# Designing a minibinder against a Clan AA aspartic protease

The target is a Clan AA aspartic protease from Sphingobacteriaceae.

Target sequence: MEEFIIPLQLINLQGDGFHLLVEVFVYGQSFNLVLDTGASKTSLDKDTITLLLEGEDTIQHLPDQHAVGLGTTTMERYIAVLPEFKIGDLGITAYEVPVFDLSTIKYAYEQLNLPSVIGVLGGDILVEYQAVIDYKSLIMRLCK

Starting minibinder: GEEEEEEREEVKRKMKEAVKAIVRKYRGKGRYSSIIDAQFLAEELAEKYEDELKGFDEKEVLALLFLLAWRAFQSGDDESFDSVLSFV

Folding the sequences together gives this model.
């Protein structure tokens, strides 16, 4: 079993909030995701992925499926298939990932002068690769 | 100039107070596990309280709703809200 040591960036959201950011690579371009153990699945910003993939043909609209929001009954759900998704040296090919309009989160980070983010790293990756999050060393260990 | 900057700061202050009041009205609803859920809630609140938010920039309102909703999700109180809002 191969181990991957991923550096984490600790962000302090004034008012006692801390986030961990993880650098990921899509088509060789670097992006940040919020490490979110409360998210069951990794999710990315739809507009960012659409521009990166240069077309809608790689993004599927899932019929009759939706992300459940409080007080709303539906939200359009899209799945992108990324030919390559990398976290450090850990590579995943043909990675299916939900995409949503995450402009509000992105704008909020921008207003706080925090690093740009394009989504969250969630349970699908964390569980699959047996993540260990080390707050002392600010690293995450993944196993493939 | 200085007068235009002071007007922008006053609008920001009024917007922060409106958003804070909305989040307080919502307080006590279930808990969220993800920052994605906080964005969805911000969108819901902006729609529900559209009249209270008239005249403010939509992107700025949504960002503030998101930040406070997420802080309330983590058991924030009035002091926690003010701290977060002081940096926006």
């Amino acid at each position: 079993m191969e181990e991957f040591i991923i550096p984490l960036q600790l962000i302090n959201l004034q008012g006692d909030g801390f986030h961990l950011l993880v650098e990921v690579f899509v088509y060789g371009q670097s992006f940040n995701l919020v490490l979110d153990t409360g998210a069951s699945k990794t999710s990315l910003d739809k507009d960012t992925i659409t521009l990166l993939l240069e077309g809608e043909d790689t993004i599927q609209h899932l019929p009759d499926q939706h992300a459940v929001g409080l007080g709303t009954t539906t939200m359009e759900r899209y799945i992108a298939v990324l030919p390559e998704f990398k976290i450090g040296d850990l590579g995943i090919t043909a990675y299916e990932v939900p995409v949503f309009d995450l402009s509000t989160i992105k704008y909020a980070y921008e207003q706080l002068n925090l690093p740009s983010v394009i989504g969250v790293l969630g349970g699908d990756i964390l569980v699959e690769y047996q993540a260990v999050i080390d707050y002392k060393s600010l690293i995450m260990r993944l196993c493939k | 100039g200085e007068e235009e900057e002071e007007e922008r700061e006053e609008v920001k202050r009024k917007m922060k107070e409106a958003v804070k009041a909305i989040v307080r009205k919502y307080r006590g609803k279930g808990r969220y596990s993800s920052i994605i859920d906080a964005q969805f809630l911000a969108e819901e609140l902006a729609e529900k309280y559209e009249d209270e938010l008239k005249g403010f920039d939509e992107k700025e309102v949504l960002a503030l709703l998101f930040l406070l909703a997420w802080r309330a999700f983590q058991s924030g109180d009035d002091e926690s809200f003010d701290s977060v809002l002081s940096f926006v």

Every structure and outcome described here comes from a model's prediction rather than from an experiment.

## Along the target's helix at T104

Do K59Y and F66M make this a better binder? No, a far worse one by prediction, so the starting design remains the template, the best design so far and the base for the next trial. Both positions lie on the binder's third helix. Y59 rests against the target's Y107, as the lysine does. F66 covers the target's T104, I105 and A108, whereas M66 misses A108, and the binder's L67 loses it too. A flexible methionine may cover this patch less well than a broad ring, though the tyrosine could share the blame.

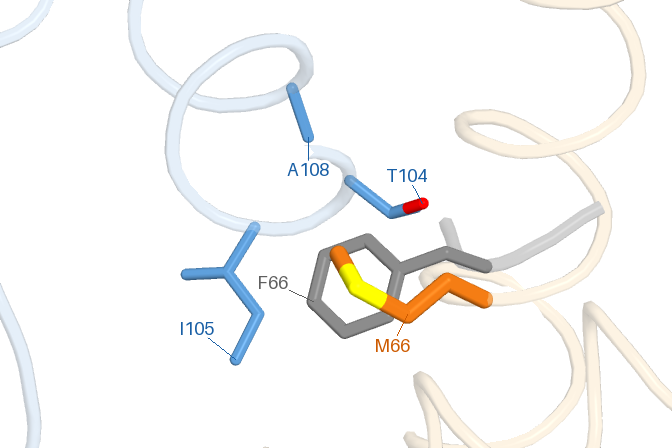
F66M beside the target's T104, I105 and A108, with the old side chain gray, the new one orange and target residues blue. Each close-up shows one of several predicted models, with close polar atoms joined by dashes; some don't hold up in repeat predictions, and the text doesn't count them.

Good or bad for binding: Y32E, S33Y, S34K and A63Q? Very bad, the model predicts, and it cannot settle on a bound arrangement. In the template, loop residues S33 and S34 hydrogen-bond to the target's G38 backbone and D36, while A63 nestles against its Y107 and A108. Larger side chains could crowd either site. Y32 has no lasting contact to lose.

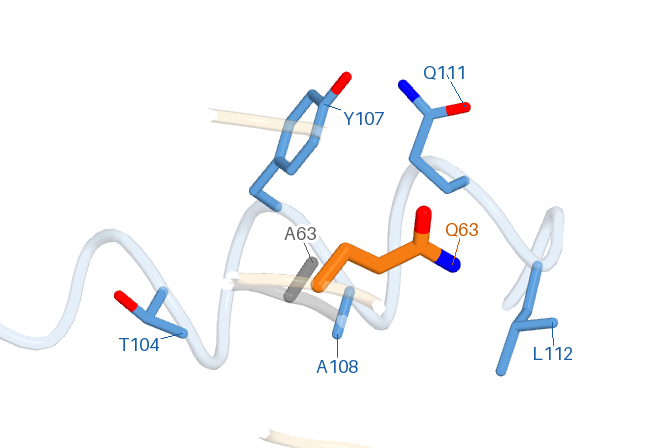
A63Q among the target's T104, Y107, A108, Q111 and L112.

You may wonder whether Q39I, E43I, E60D and F66R make a weaker binder. Yes, much weaker in the prediction, with no reliable placement on the target. The template's Q39, on its second helix, hydrogen-bonds to the backbone of the target's D101 and I105, which an isoleucine side chain cannot do. R66 also brings a charge to the ring's largely nonpolar site. E43 only grazes the target and E60 leans on its Y107, but the effects cannot be separated.

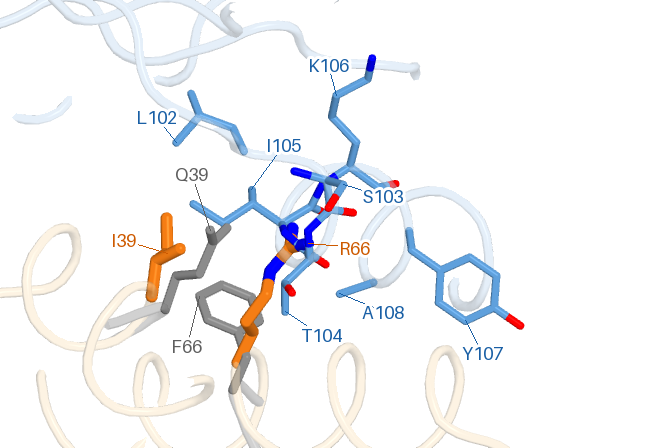
Q39I and F66R, laid onto the earlier design's pose, by the target's residues L102 to A108.

In which direction do Q39M and F87I push binding? Nowhere much; predicted binding stays put, and the template stands. M39 gives up the glutamine's hydrogen bonds but still lies against the target's L102, T104 and I105. Near the binder's end, I87 meets the target's Q14 and L112 as phenylalanine does. A long, unbranched side chain at 39 seems able to serve even without those bonds.

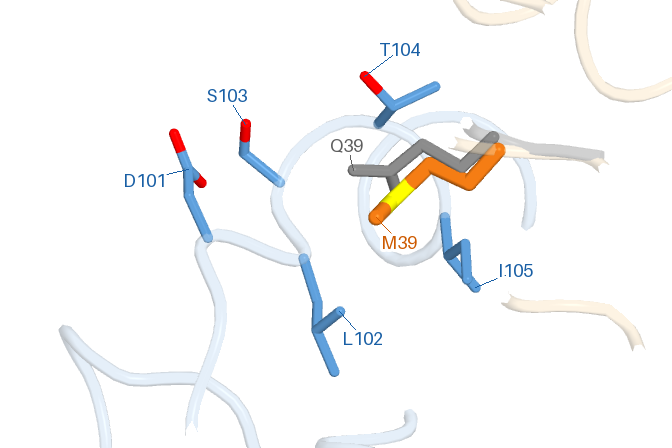
Q39M alongside the target's D101, L102, S103, T104 and I105.

Is binding diminished in the variant with L62I and F66S? Yes, modelled binding falls sharply, and the complex becomes uncertain. The template's L62 only brushes the target's T104, so the likelier cause is the small, polar serine, which cannot replace a ring spread across T104, I105 and A108.

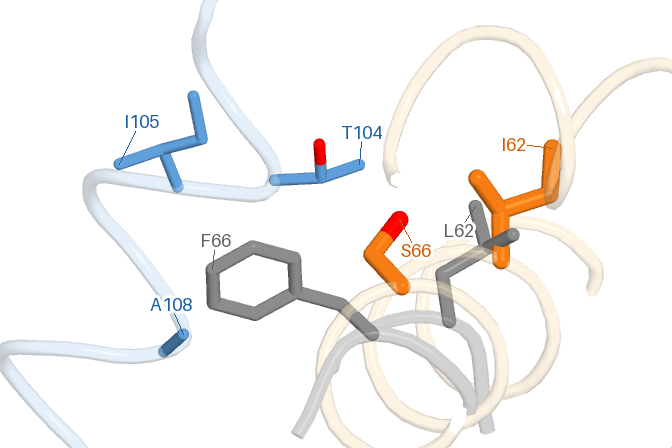
F66S and L62I near the target's T104, I105 and A108.

## Around the target's L13, D16 and H19, and the adjoining surface

Do M15L, K59R, R71N and F87L improve the binder? No, it is predicted to be about the same, and none is kept. Binder position 15 stays off the interface, R59 still meets the target's Y107, and L87 keeps its Q14 and L112. N71 forfeits the arginine's salt bridge to the target's D16. That pairing looks dispensable, although a new hydrogen bond from the binder's E60 to Y107 may compensate.

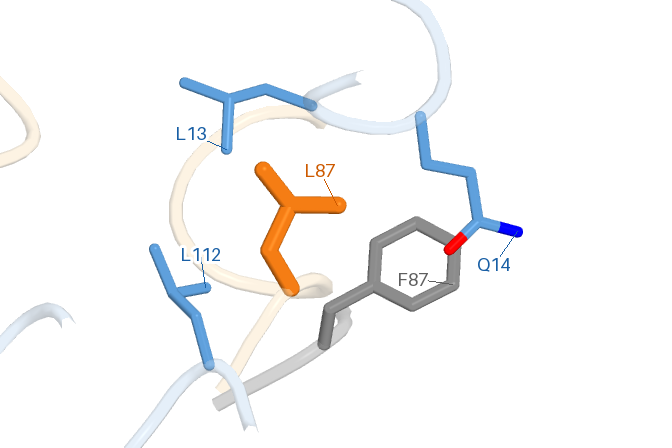
F87L next to the target's L13, Q14 and L112.

Good or bad for binding: I35T, F40H, L62I and L67Y? Very bad in the model, which finds no convincing way to dock the binder. The template's I35, F40 and L67 press on the target's I105, M75, and A108 with L112, respectively. Each receives a more polar side chain, which plausibly suits these greasy surfaces poorly. No single change can be blamed.

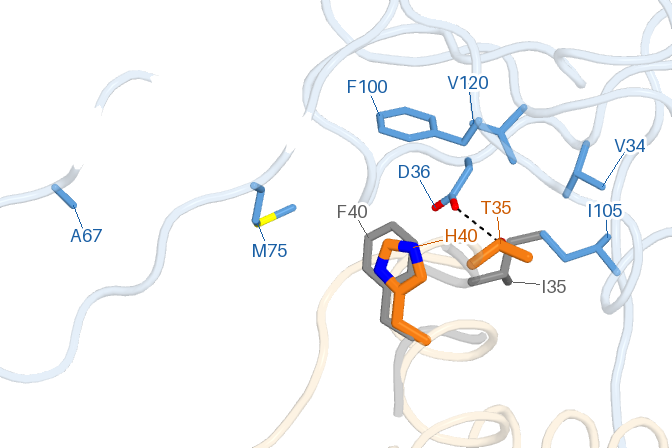
I35T and F40H amid the target's V34, D36, M75, F100, I105 and V120.

Might L41A and K59R leave the binder weaker? Not weaker, just about equivalent by prediction, so the template is unchanged. Alanine removes the light touch of the binder's L41 on the target's L70. Arginine, like lysine, offers a long stalk to the target's Y107. Little is lost at either site, which fits the outcome.

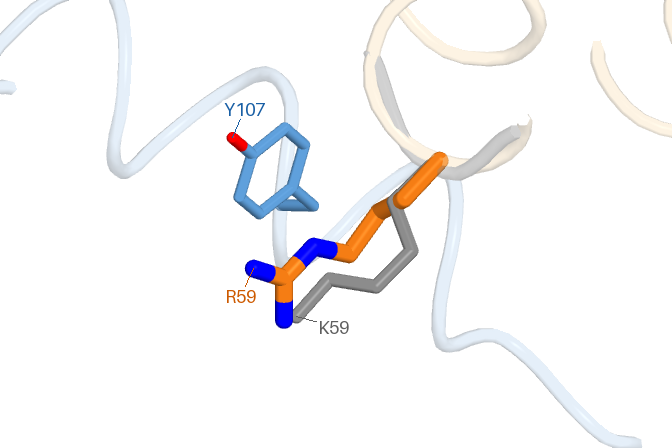
K59R beside the target's Y107.

Which way do I36V, W70N, R71A and F87L move binding? Hardly at all, as computed, and they are set aside. The shorter V36 keeps the target's V120 but lets go of L102. N70 and A71 nearly lose the target's H19 and D16, while L87 adds its L13 and the binder's S83 and V84 find new contacts nearby. This edge seems adaptable, with gains perhaps balancing losses.

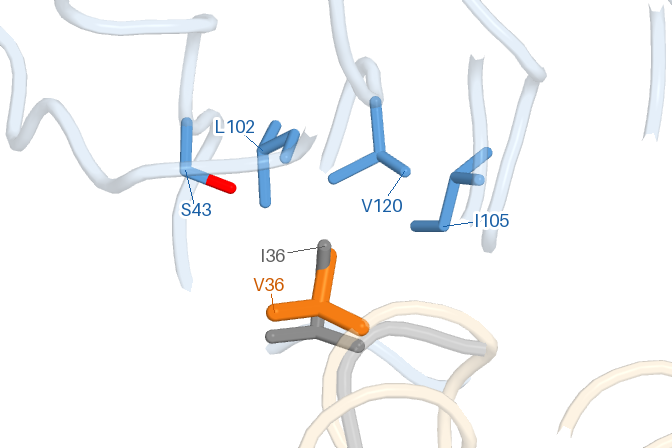
I36V among the target's S43, L102, I105 and V120.

## The face around the target's Y107

Is binding diminished with K59I, A63L, W70S and V88D? Yes, the predicted drop is large. I59 keeps the target's Y107, but L63 trades Y107 for Q111 while retaining A108. S70 and D88 lose the target's H19 and L112, and the binder's L67 comes away from A108 and L112. One reading is that extra bulk at 63 props the helices apart.

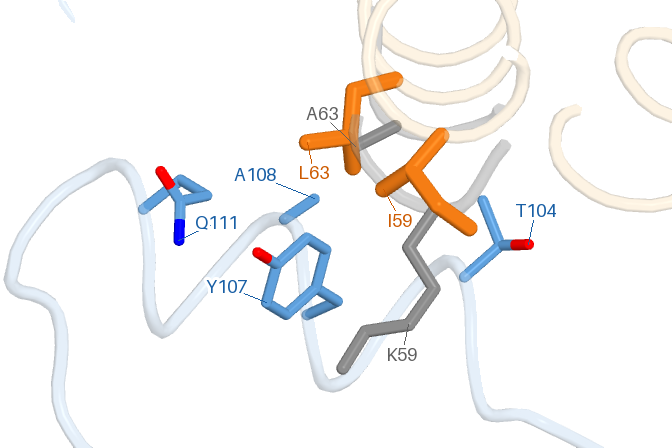
A63L and K59I facing the target's T104, Y107, A108 and Q111.

Do Q39E, L62F, A63V and F87I make a better binder? No, a worse one, the model says. E39 hydrogen-bonds to the target's T104 and I105, F62 settles on T104, and V63 adds Q111. However, I87 loses the target's Q14, and the binder's L67 again loses A108. The contacts do not clearly explain the decline, though crowding at 63 or a partly buried charge at 39 could contribute.

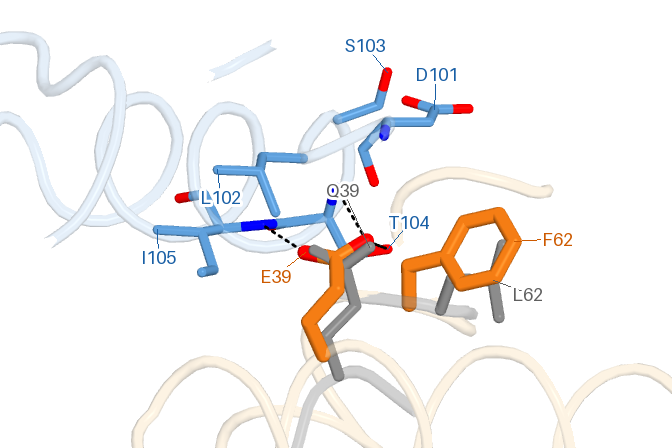
Q39E and L62F by the target's D101, L102, S103, T104 and I105.

Good or bad for binding: E60L and S83R? Good, by prediction, and this variant becomes the template. E60 rests on the target's Y107, whereas L60 reaches Q111 as well and offers the aromatic ring a nonpolar partner. On the binder's fourth helix, R83 replaces a serine with no lasting contact and forms a salt bridge with the target's D16. Either change, or both, may account for the gain.

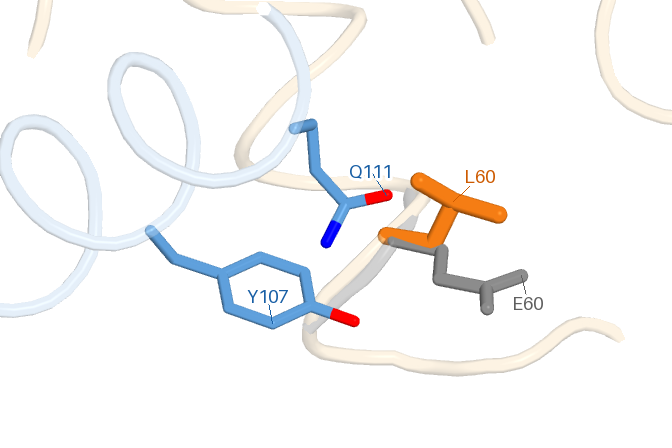
E60L against the target's Y107 and Q111.

## The binder's second helix and its neighbours

Would you expect Y32F, F40P, L41K and S80G to weaken the binder? They do, severely in the prediction, leaving its position on the target unresolved. In the new template, F40 lies against the target's V68, M75 and F100, with Y32 on its G69 and L41 on its L70, while S80 only skims its D16. Proline removes the ring at 40 and tends to break helices, making it the leading suspect.

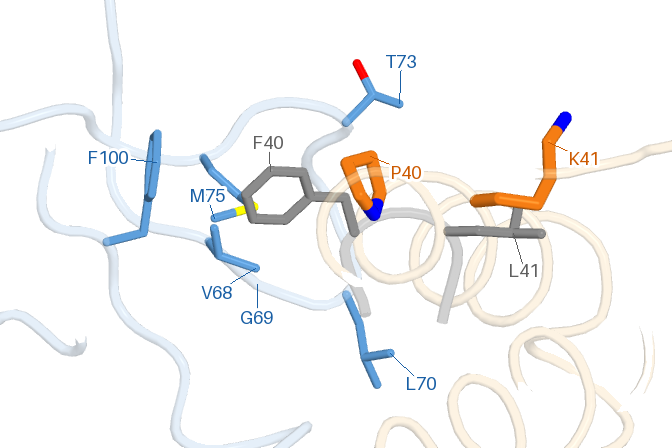
F40P and L41K near the target's V68, G69, L70, M75 and F100.

In which direction do I35M and W70E push binding? Downward, as modelled, so the template stays. M35 keeps the isoleucine's contacts with the target's I105 and V120 and its backbone hydrogen bond to D36, and adds H19, V34 and Y109. E70 hydrogen-bonds to the target's H19, where tryptophan lay against it. Losing that large ring may cost something, but the contacts offer no clear explanation.

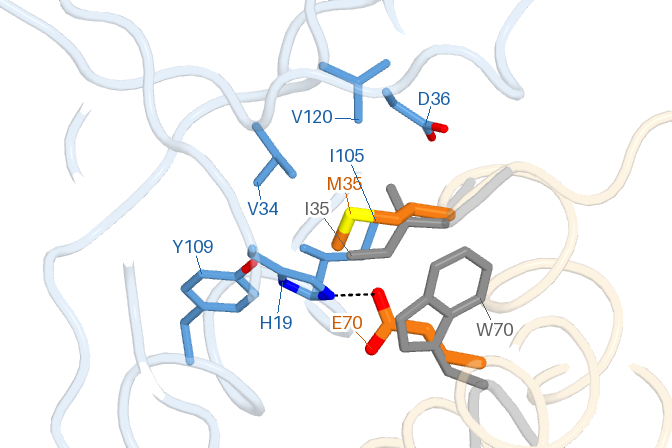
I35M and W70E with the target's H19, V34, D36, I105, Y109 and V120.

Is binding diminished by I36D, L60M, S75G and V88P? Yes, greatly, according to the model. The binder's I36 sits against the target's L102 and V120, but aspartate makes only glancing contacts in this nonpolar pocket, where burying a charge is probably costly. M60 also loosens from the target's Y107 and Q111. Binder positions 75 and 88 have little or no contact before or after.

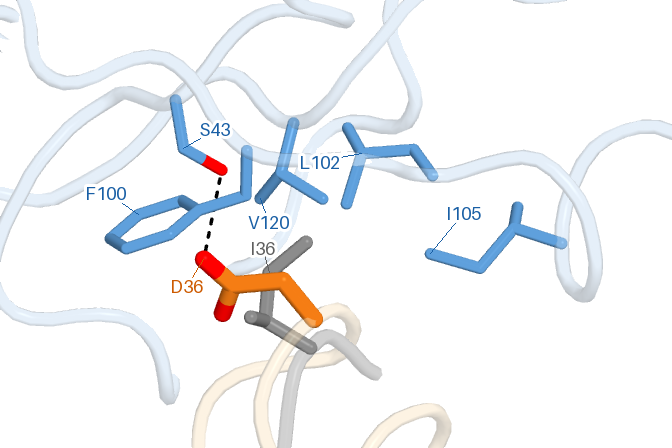
I36D among the target's S43, F100, L102, I105 and V120.

Do Q39T and V84F give a better binder? No, the prediction is for a worse one. F84 gains the target's L13, where valine only brushed L112. T39, though, retains just the target's I105, losing L102, T104 and the backbone hydrogen bonds. Since a variant with M39 does without those bonds at no evident cost, threonine's short reach is the more plausible problem.

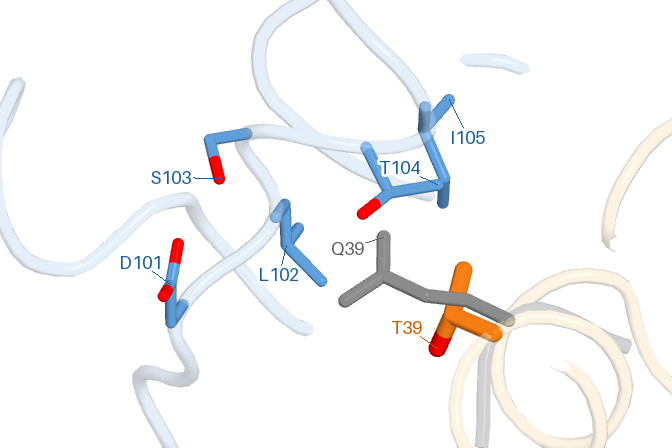
Q39T beside the target's D101, L102, S103, T104 and I105.

Good or bad for binding: A18L, I35M, L62N and W70E? Good, the model predicts, and all four enter the template. M35 again extends to the target's V34 and Y109, and E70 hydrogen-bonds to its H19. The binder's Q39 and E43 gain hydrogen bonds to the target's T104, while R71 loses its salt bridge.

I35M and W70E alone fare worse on the same template, so the difference lies with A18L, L62N or both. Yet L18, on the first helix, has no lasting target contact, and N62 only grazes T104. They may adjust how the binder's own helices fit together, which the contacts cannot confirm.

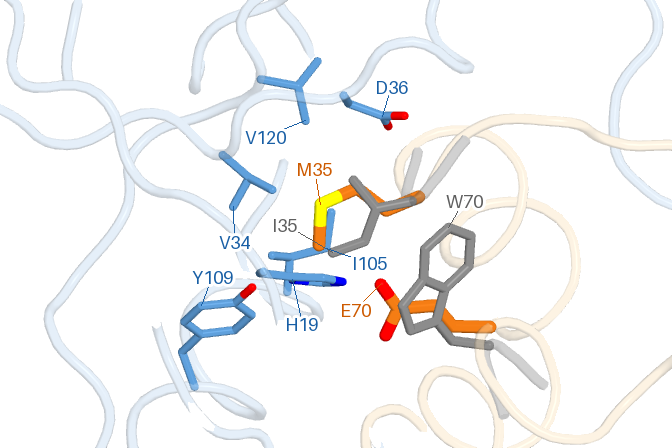
I35M and W70E near the target's H19, V34, I105, Y109 and V120.

Could K59Y, F66M, L67A and V84M make the binder weaker? Yes, far weaker by prediction, and the template is retained. Y59 still meets the target's Y107, but M66 again misses A108, and A67 gives up both A108 and L112. M84 finds no stable partner, and the binder's R83 loses its salt bridge to the target's D16. Thinner nonpolar cover over the target's helix is a likely cause.

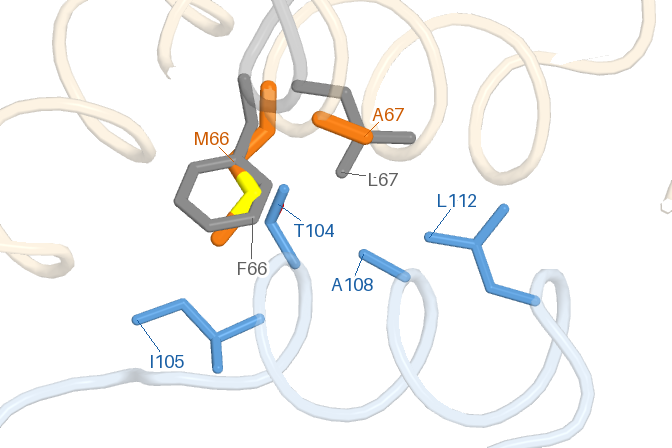
F66M and L67A opposite the target's T104, I105, A108 and L112.

## The whole interface

The best design overall carries A18L, I35M, E60L, L62N, W70E and S83R. It is predicted to bind better than the starting design, with a confidently modelled interface.

Final sequence: GEEEEEEREEVKRKMKELVKAIVRKYRGKGRYSSMIDAQFLAEELAEKYEDELKGFDEKLVNALLFLLAERAFQSGDDESFDRVLSFV

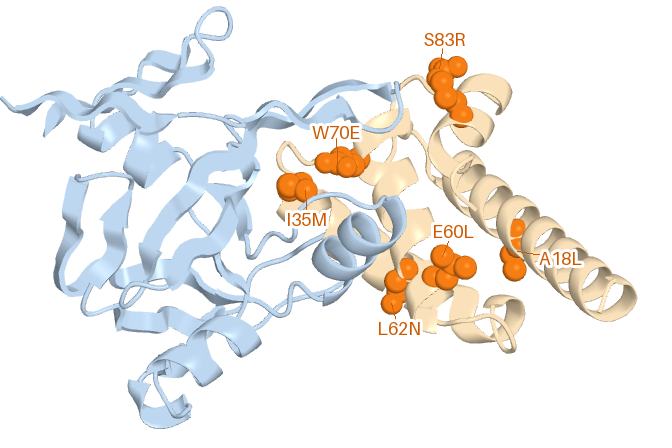
The final complex, with the target pale blue, the binder pale orange and side chains that differ from the start as orange spheres.

What does this target want from a binder? The predictions favor a nonpolar core, though changes come in groups and each position's role is inferred. On the binder's second helix, that means methionine or isoleucine at 35 and isoleucine or valine at 36, near the target's I105 and V120. Position 39 suits a long, uncharged side chain, glutamine or methionine, and F40 suits the target's V68, M75 and F100. On the third helix, they favor a small A63 with bulky F66 and L67 over the target's T104 to L112.

Around that core, the predictions favor keeping the small loop serines at 33 and 34 and pairing L60, against the target's Y107, with R83, by its D16. M35 and E70 are favored only in company with L18 and N62. Binder positions 71 and 87 appear forgiving, and 59 accepts lysine or arginine.

The predictions argue against charge at 36, short or branched residues at 39, proline in the second helix, extra bulk at 63, and replacing F66 or L67. They also caution against trusting added contacts, which several of the poorer variants have.